Designing a minibinder against Borreliella burgdorferi CheD

The starting design is a helical minibinder of 80 residues, set against CheD, a probable chemoreceptor glutamine deamidase from Borreliella burgdorferi. All structures and binding outcomes here are computer predictions, not measurements.

Target sequence: MLNHFNFKLKRDVTIIVPGEAFVSNKRVISTILGSCVAVVLCDESNNLIGMNHYVLVKSDLDISPDQRGRYGIYAIPMLINAMLENGASKSNLKAKLFGGTNFMAKGSVKVGLENSEFAVNTLNKYRIPILAKDFDQSKSRKIFAFPENFKVIVEYPDGTKVF

Starting binder sequence: MELTEEMKEVIELMLWFLEDFDEGQIEYMSYKGLLKNNDESYESFEEFLEDYIKEFAEVFNVELTEEEIKRVIEEVKKRI

Backbone model:
Amino acid sequence: MLNHFNFKLKRDVTIIVPGEAFVSNKRVISTILGSCVAVVLCDESNNLIGMNHYVLVKSDLDISPDQRGRYGIYAIPMLINAMLENGASKSNLKAKLFGGTNFMAKGSVKVGLENSEFAVNTLNKYRIPILAKDFDQSKSRKIFAFPENFKVIVEYPDGTKVF
Amino acid sequence: MELTEEMKEVIELMLWFLEDFDEGQIEYMSYKGLLKNNDESYESFEEFLEDYIKEFAEVFNVELTEEEIKRVIEEVKKRI
């Protein structure tokens, strides 16, 4: 996890990597995504955002508690709980979902699709509305989530989109 | 060592990540290192690059050898 001032945005930014999560009422949260998925949660009434970054839905091996954030079956409930612990109300939570790119030209396993479908299904089970999804990209994404308006800026190698 | 396609992808991702820092921040990192977490710092710019190159290789589901990582560090340093 890396904290810095982003001079282009003129904002303090927290950068998360695979397996990490962060909840903020002030800092922008950023990550870079390939086949991994970021779930971004917001409670606008409490001025809170949270973001995770998970790599796979589940592990076939026993995993230590400090690695759980890498796996969607743990990462999504853990992020919801982190939002609640920071003062969010469950009924206020909204989601935006990013990543899940399918680079699998070389294999039969579609990791990005499995990760993205899991995120959608899990948030639906929690009855958390999904306001936006960005899964249909062939390349990496750099995302910036803003707490004050639930804006997510997505940078691609060849353009930018706001969600 | 010659750059594989996987190494080139990691190099491009690392350079793209570093674009969020201005030249003054990059010079400072090259000289002083960066905080690893809020309370820790890297001992060198190379240690910082190695950590993030490993994370970005994971973003692509790529495994790099220690020799490949060193070669990627060299290439990133040349281009910044």

The binder's first helix lays Leu13 and Phe17 against target Ile32, while its Trp16 and Asp20 meet target Lys142. The loops and short helix that follow reach the target's N-terminal stretch. The third helix runs past target Val17, Ile32, Leu33, Arg70 and Phe103. Every replacement is made in the binder, and each trial builds on the running best, initially this design.

1. Suppose W16H, D20Q and D22F are introduced. What happens to binding? It is predicted to weaken greatly, and the starting design stays. The variant has no reliable placement on the target. Before, Trp16 lies across target Ser140 to Lys142, Glu155 and Tyr156, Asp20 forms a salt bridge with target Lys142, and Asp22 touches target Phe7. A smaller ring and a lost charge could both hurt, but their effects cannot be separated.

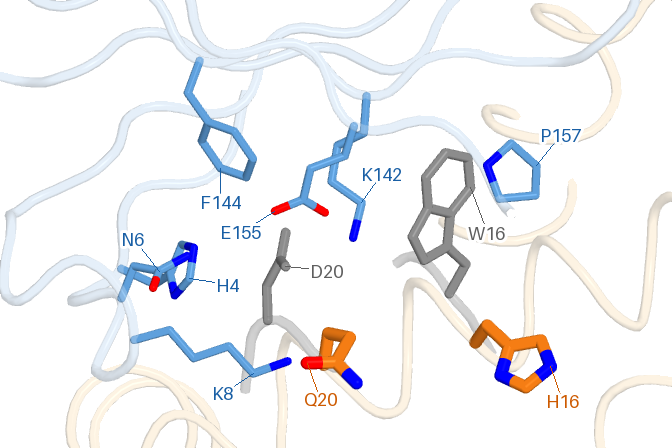
W16H and D20Q, overlaid on the earlier pose near target Lys142, Phe144 and Glu155, with old side chains gray, new ones orange and target residues blue. Dashes in these pictures mark polar contacts in a single prediction; the text counts only contacts that most of the models share.

2. Do L13D, E55I and F56N make a better binder? No, a far worse one by prediction, and they are dropped. Leu13 and Phe56 both rest on target Ile32, and Glu55 on target Val17. No convincing complex emerges afterward. Plausibly, polar groups at 13 and 56 give up water without finding partners on this greasy patch.

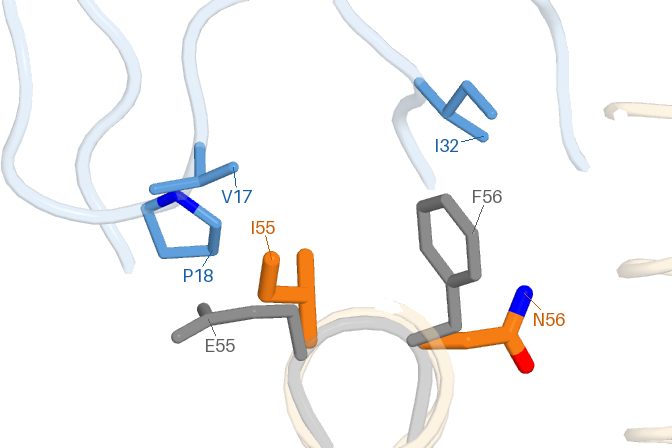
E55I and F56N beside target Val17, Pro18 and Ile32.

3. Can you tell me whether binding gets worse or better with K36D? Most likely neither, so Lys36 stays. This loop residue only grazes target Met1, and aspartate grazes target Met1 and Leu2. So peripheral a position seems indifferent to a reversal of charge.

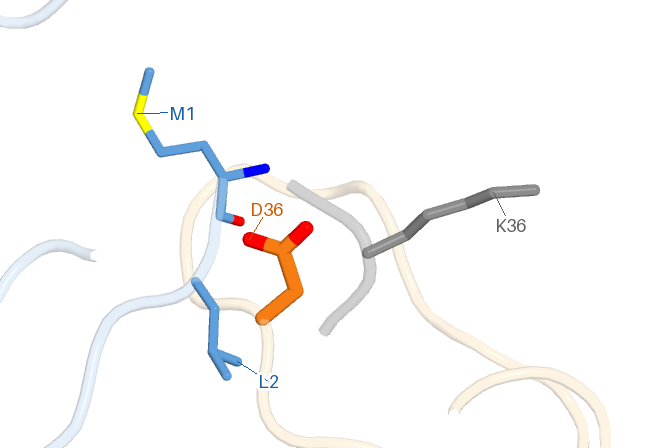
K36D near target Met1 and Leu2, with the old binder overlaid on the new pose.

4. Suppose we introduce L35P, N37L and E58L. What then? Predicted binding improves, and all three enter the running best. Position 35 brushes target Leu2 before and after. Asn37 hardly reaches target Met1, whereas Leu37 settles against target Met1 and Asn3. On the third helix, Leu58 trades glutamate's salt bridge with target Arg70 for contact with target Pro18. Added nonpolar contact may explain the gain, though no one replacement can claim it.

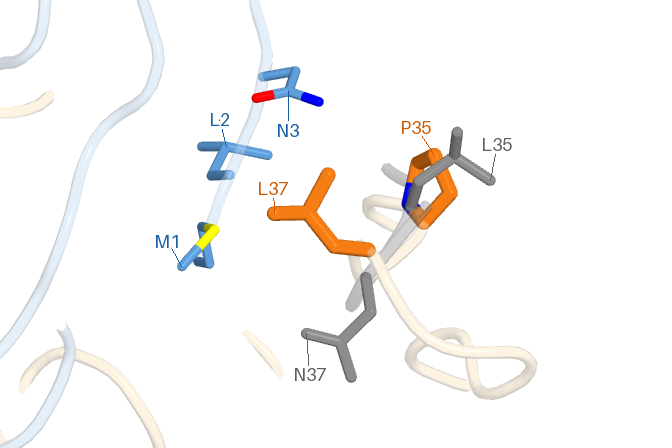
N37L and L35P beside target Met1, Leu2 and Asn3.

5. Do Y52P, E55S and F60L improve the binder? No, it is predicted to be about the same, and none is kept. Pro52 loses tyrosine's contact with target Val17. Ser55 gives up the salt bridge that Glu55 makes with target Arg70 in the running best, but touches target Pro18 as well as Val17. Leu60 keeps phenylalanine's contact with target Phe103, and binder Leu37 gains target Phe22. Losses and gains may cancel.

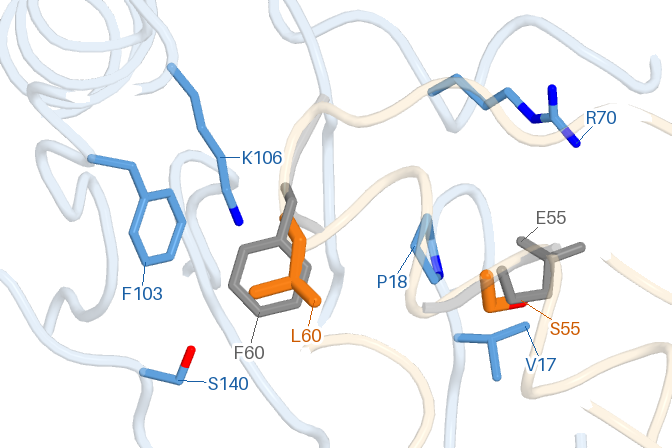
E55S and F60L with target Val17, Pro18, Arg70 and Phe103.

6. Is binding worse or better with F17T and L34I? Much worse, most likely, so both are discarded. Phe17 covers target Ile15 and Ile32, and Leu34 touches target Leu2. The variant finds no dependable fit. Threonine is probably too short and polar to stand in for the ring, although the change at 34 may contribute.

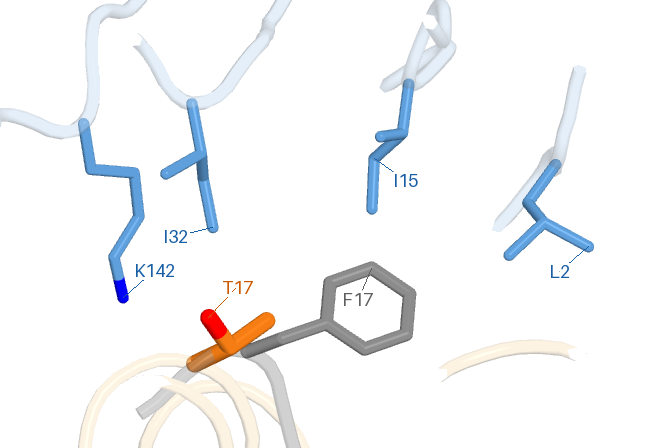
F17T among target Leu2, Ile15, Ile32 and Lys142.

7. Suppose W16R is introduced alone. What happens? Binding probably weakens, and Trp16 stays. Arginine keeps the backbone hydrogen bond to target Lys142, hydrogen-bonds to target Ser140 and the backbone of Glu155, and touches target Pro157. But tryptophan's broad contact is gone, and binder Gln25 loses its hold on target Phe5 and Phe7. Despite new contacts from binder Phe17 and Val59, polar bonds seem a poor exchange for the large, flat ring.

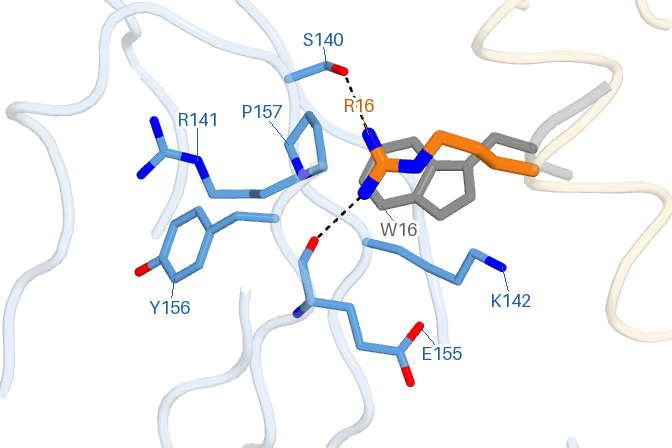
W16R with target Ser140 to Lys142 and Glu155 to Pro157.

8. Do E9L and D22F make a better binder? No, the prediction is far worse, and neither is kept. Glu9 only skims target Lys106, Asp22 lies against target Phe7, and the variant has no trustworthy pose. These modest contacts do not explain so large a fall. D22F is also part of trial 1, which makes it suspect without isolating it.

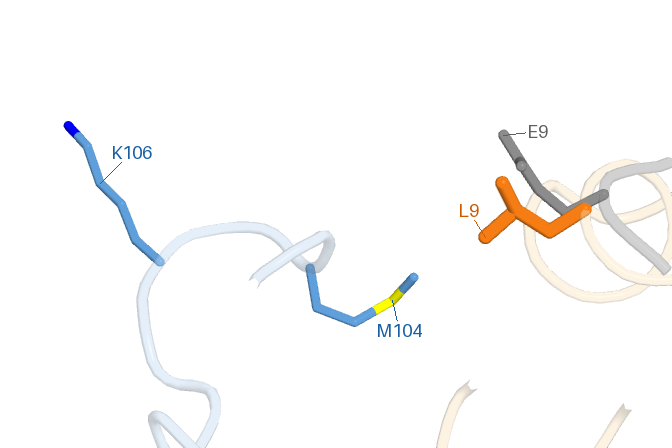
E9L near target Met104 and Lys106.

9. Can you tell me which way binding goes with E6D and F17Y? Worse, most likely, so the running best stands. Asp6 forms a salt bridge with target Lys106, which Glu6 scarcely reaches. Tyr17 keeps phenylalanine's contacts with target Ile15 and Ile32, but binder Val59 loses target Leu33. The added hydroxyl may sit badly among nonpolar neighbors, though that remains an inference from a paired change.

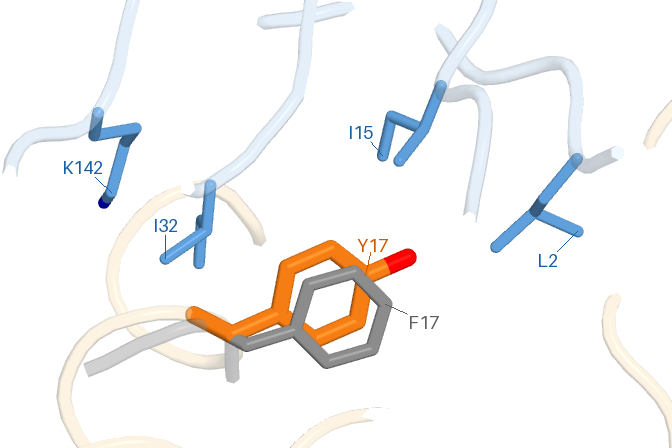
F17Y among target Leu2, Ile15, Ile32 and Lys142.

10. Suppose E9G, F17M and L58E come in together. What becomes of binding? It is expected to weaken sharply, and all are dropped. No credible complex remains. Glycine at 9, near target Lys106, could loosen the first helix. Methionine removes the ring from target Ile15 and Ile32, and glutamate displaces the leucine on target Pro18. Any of these could contribute.

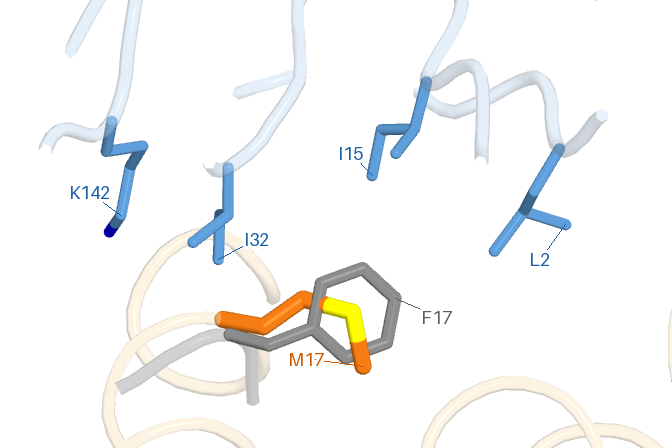
F17M among target Leu2, Ile15, Ile32 and Lys142.

11. Do L13E and L58W help the binder? No, they make it far worse in the prediction, and both leucines stay. These lie on target Ile32 and Pro18 respectively, and without them the binder has no settled position. As in trial 2, an acid at 13 faces a nonpolar surface, a plausible cost. Tryptophan may also crowd position 58.

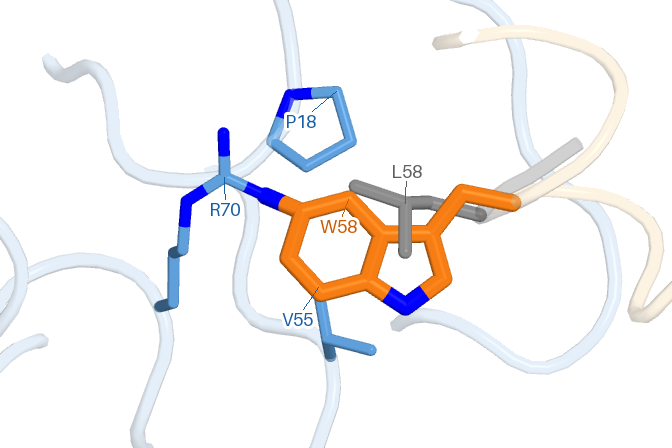
L58W near target Pro18, Val55 and Arg70.

12. Does binding get worse or better with E55N? Better, most likely, and Asn55 joins the running best. Glu55 touches target Val17 and pairs with target Arg70. Asparagine gives up that salt bridge, keeps Val17 and adds target Pro18. An exposed salt bridge often contributes little, and the shorter, neutral side chain may fit this surface more closely. Serine makes the same contacts in trial 5, where its companions could mask a benefit.

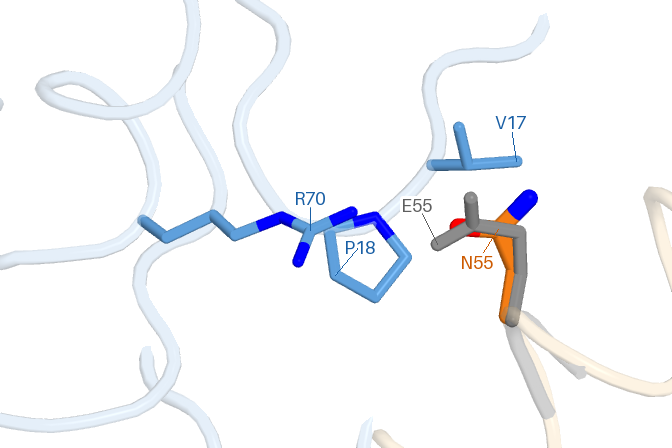
E55N with target Val17, Pro18 and Arg70.

13. Suppose we make E19Q, D20Q and L58R. What happens? Predicted binding drops steeply, and none is carried forward. The variant cannot be placed with confidence. It removes acids near target Lys8 and Lys142, including the Asp20 salt bridge, and puts arginine where leucine meets target Pro18. Making the binder more positive opposite these basic residues may be the trouble.

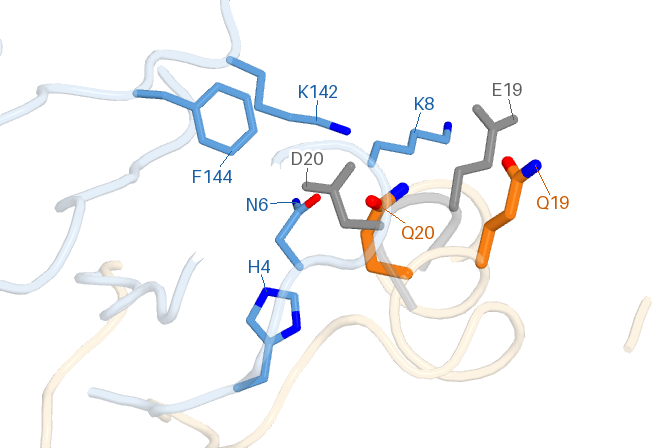
D20Q and E19Q, overlaid on the earlier pose near target His4, Lys8 and Lys142.

14. Do L13F, D22H and L58K make a better binder? No, a much worse one is predicted, and they are set aside. The original residues touch target Ile32, Phe7 and Pro18 respectively, while the variant has no clear docking position. Phenylalanine is nonpolar but may be too bulky at 13, and lysine puts a charge on a nonpolar contact. The cause stays unresolved.

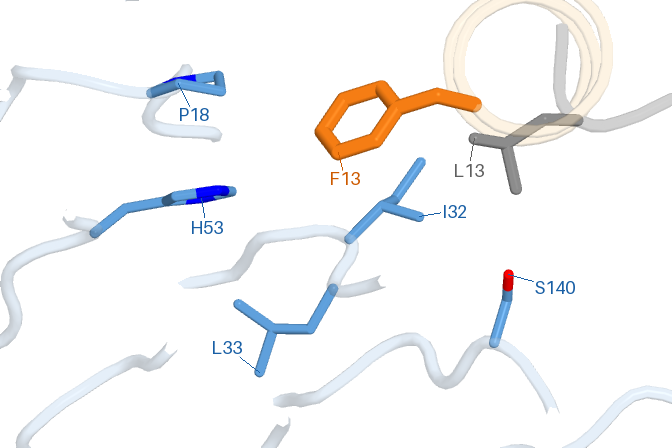
L13F among target Pro18, Ile32, Leu33 and His53.

15. Can you tell me how binding fares with W16R, E19D and L34F? Far worse, most likely, and the running best is unchanged. Arg16 again swaps broad ring contact for hydrogen bonds. Asp19 gains a salt bridge and a backbone hydrogen bond with target Lys8, and Phe34 touches target Leu2 as leucine does. Binder Val59 gains a backbone bond to target Ser35, but binder Phe17 loses target Ile32. New polar bonds again appear unable to repay lost packing.

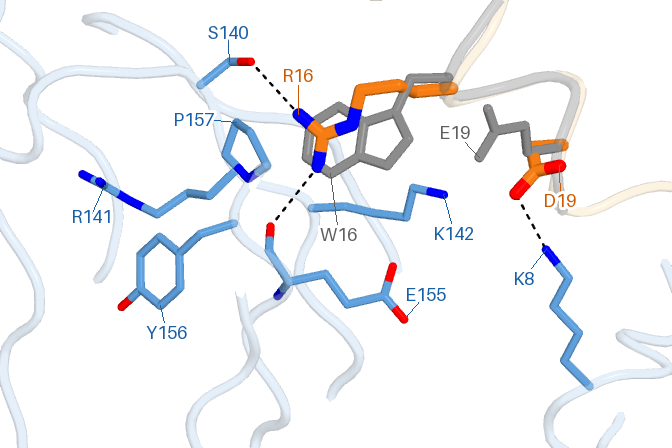
W16R and E19D with target Lys8, Ser140, Lys142 and Glu155.

16. Suppose L34V and I73V are introduced. What happens to binding? It likely improves, and both enter the running best. Val34 makes only slight contact with target Leu2, less than leucine does, and position 73 on the fourth helix has no lasting target contact either way. The contacts do not explain this gain.

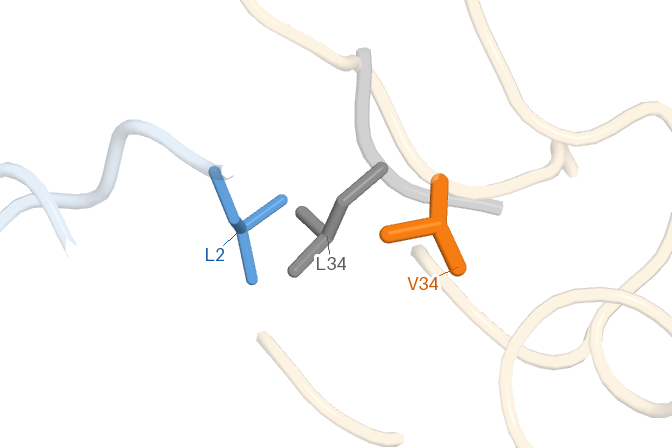
L34V beside target Leu2.

17. Do L37Y, F56Y and F60L make a better binder? Yes, by prediction they do, and all are kept. Like leucine, Tyr37 rests on target Met1 and Phe22 and shares a backbone hydrogen bond with Met1. Tyr56 stays on target Ile32, and Leu60 on target Phe103. Binder Leu58 now reaches target Val55, while binder Val59 gains target Pro18 and loses its backbone bond to target Ser35. The third helix may sit more snugly, but the credit cannot be divided.

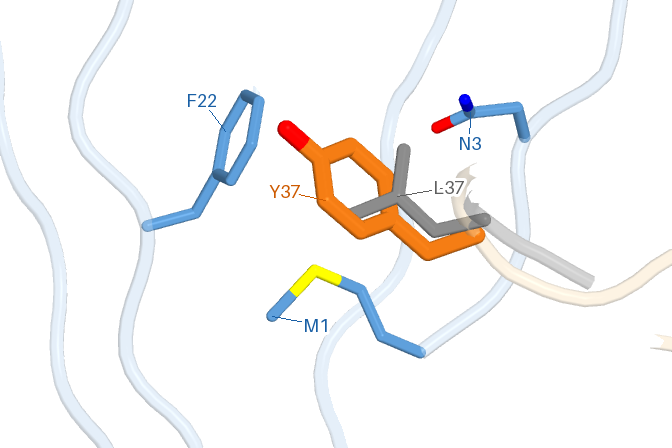
L37Y with target Met1, Asn3 and Phe22.

The design from trial 17 is the best overall, with a confidently modelled interface and far better predicted binding than the start. It carries L34V, L35P, N37Y, E55N, F56Y, E58L, F60L and I73V.

Final binder sequence: MELTEEMKEVIELMLWFLEDFDEGQIEYMSYKGVPKYNDESYESFEEFLEDYIKNYALVLNVELTEEEIKRVVEEVKKRI

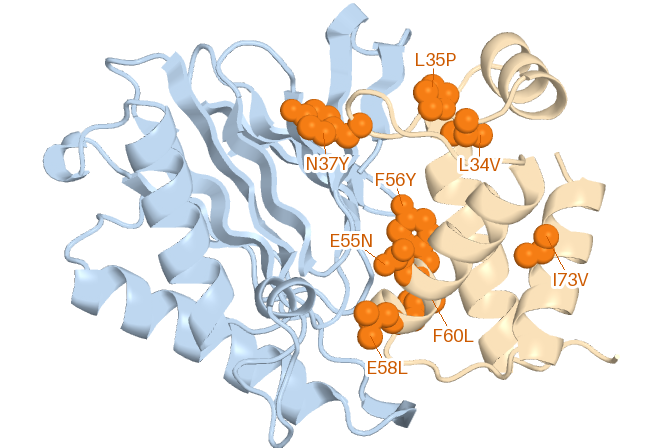
The final complex, with the target pale blue, the binder pale orange and side chains that differ from the start as orange spheres.

What, then, does this target want? The predictions favor keeping the binder's first helix intact: tryptophan at 16 across the target strands bearing Lys142 and Tyr156, leucine at 13 and phenylalanine at 17 on target Ile32, and aspartate at 20 beside target Lys142. The evidence is most direct for Trp16, since the others change only in combination.

Along the binder's third helix, the predictions favor a short, neutral asparagine at 55 and leucine at 58 against target Pro18, even at the cost of a salt bridge to target Arg70. An aromatic ring at 56 and a nonpolar side chain at 60 suit target Ile32 and Phe103. In the loop, leucine or tyrosine at 37 covers target Met1 and Phe22.

The predictions argue against acids at binder position 13, losing the ring at 17 or adding a hydroxyl to it, and, more tentatively, rings at 22 or basic side chains at 58. Above all, they disfavor trading close nonpolar packing for extra hydrogen bonds and salt bridges.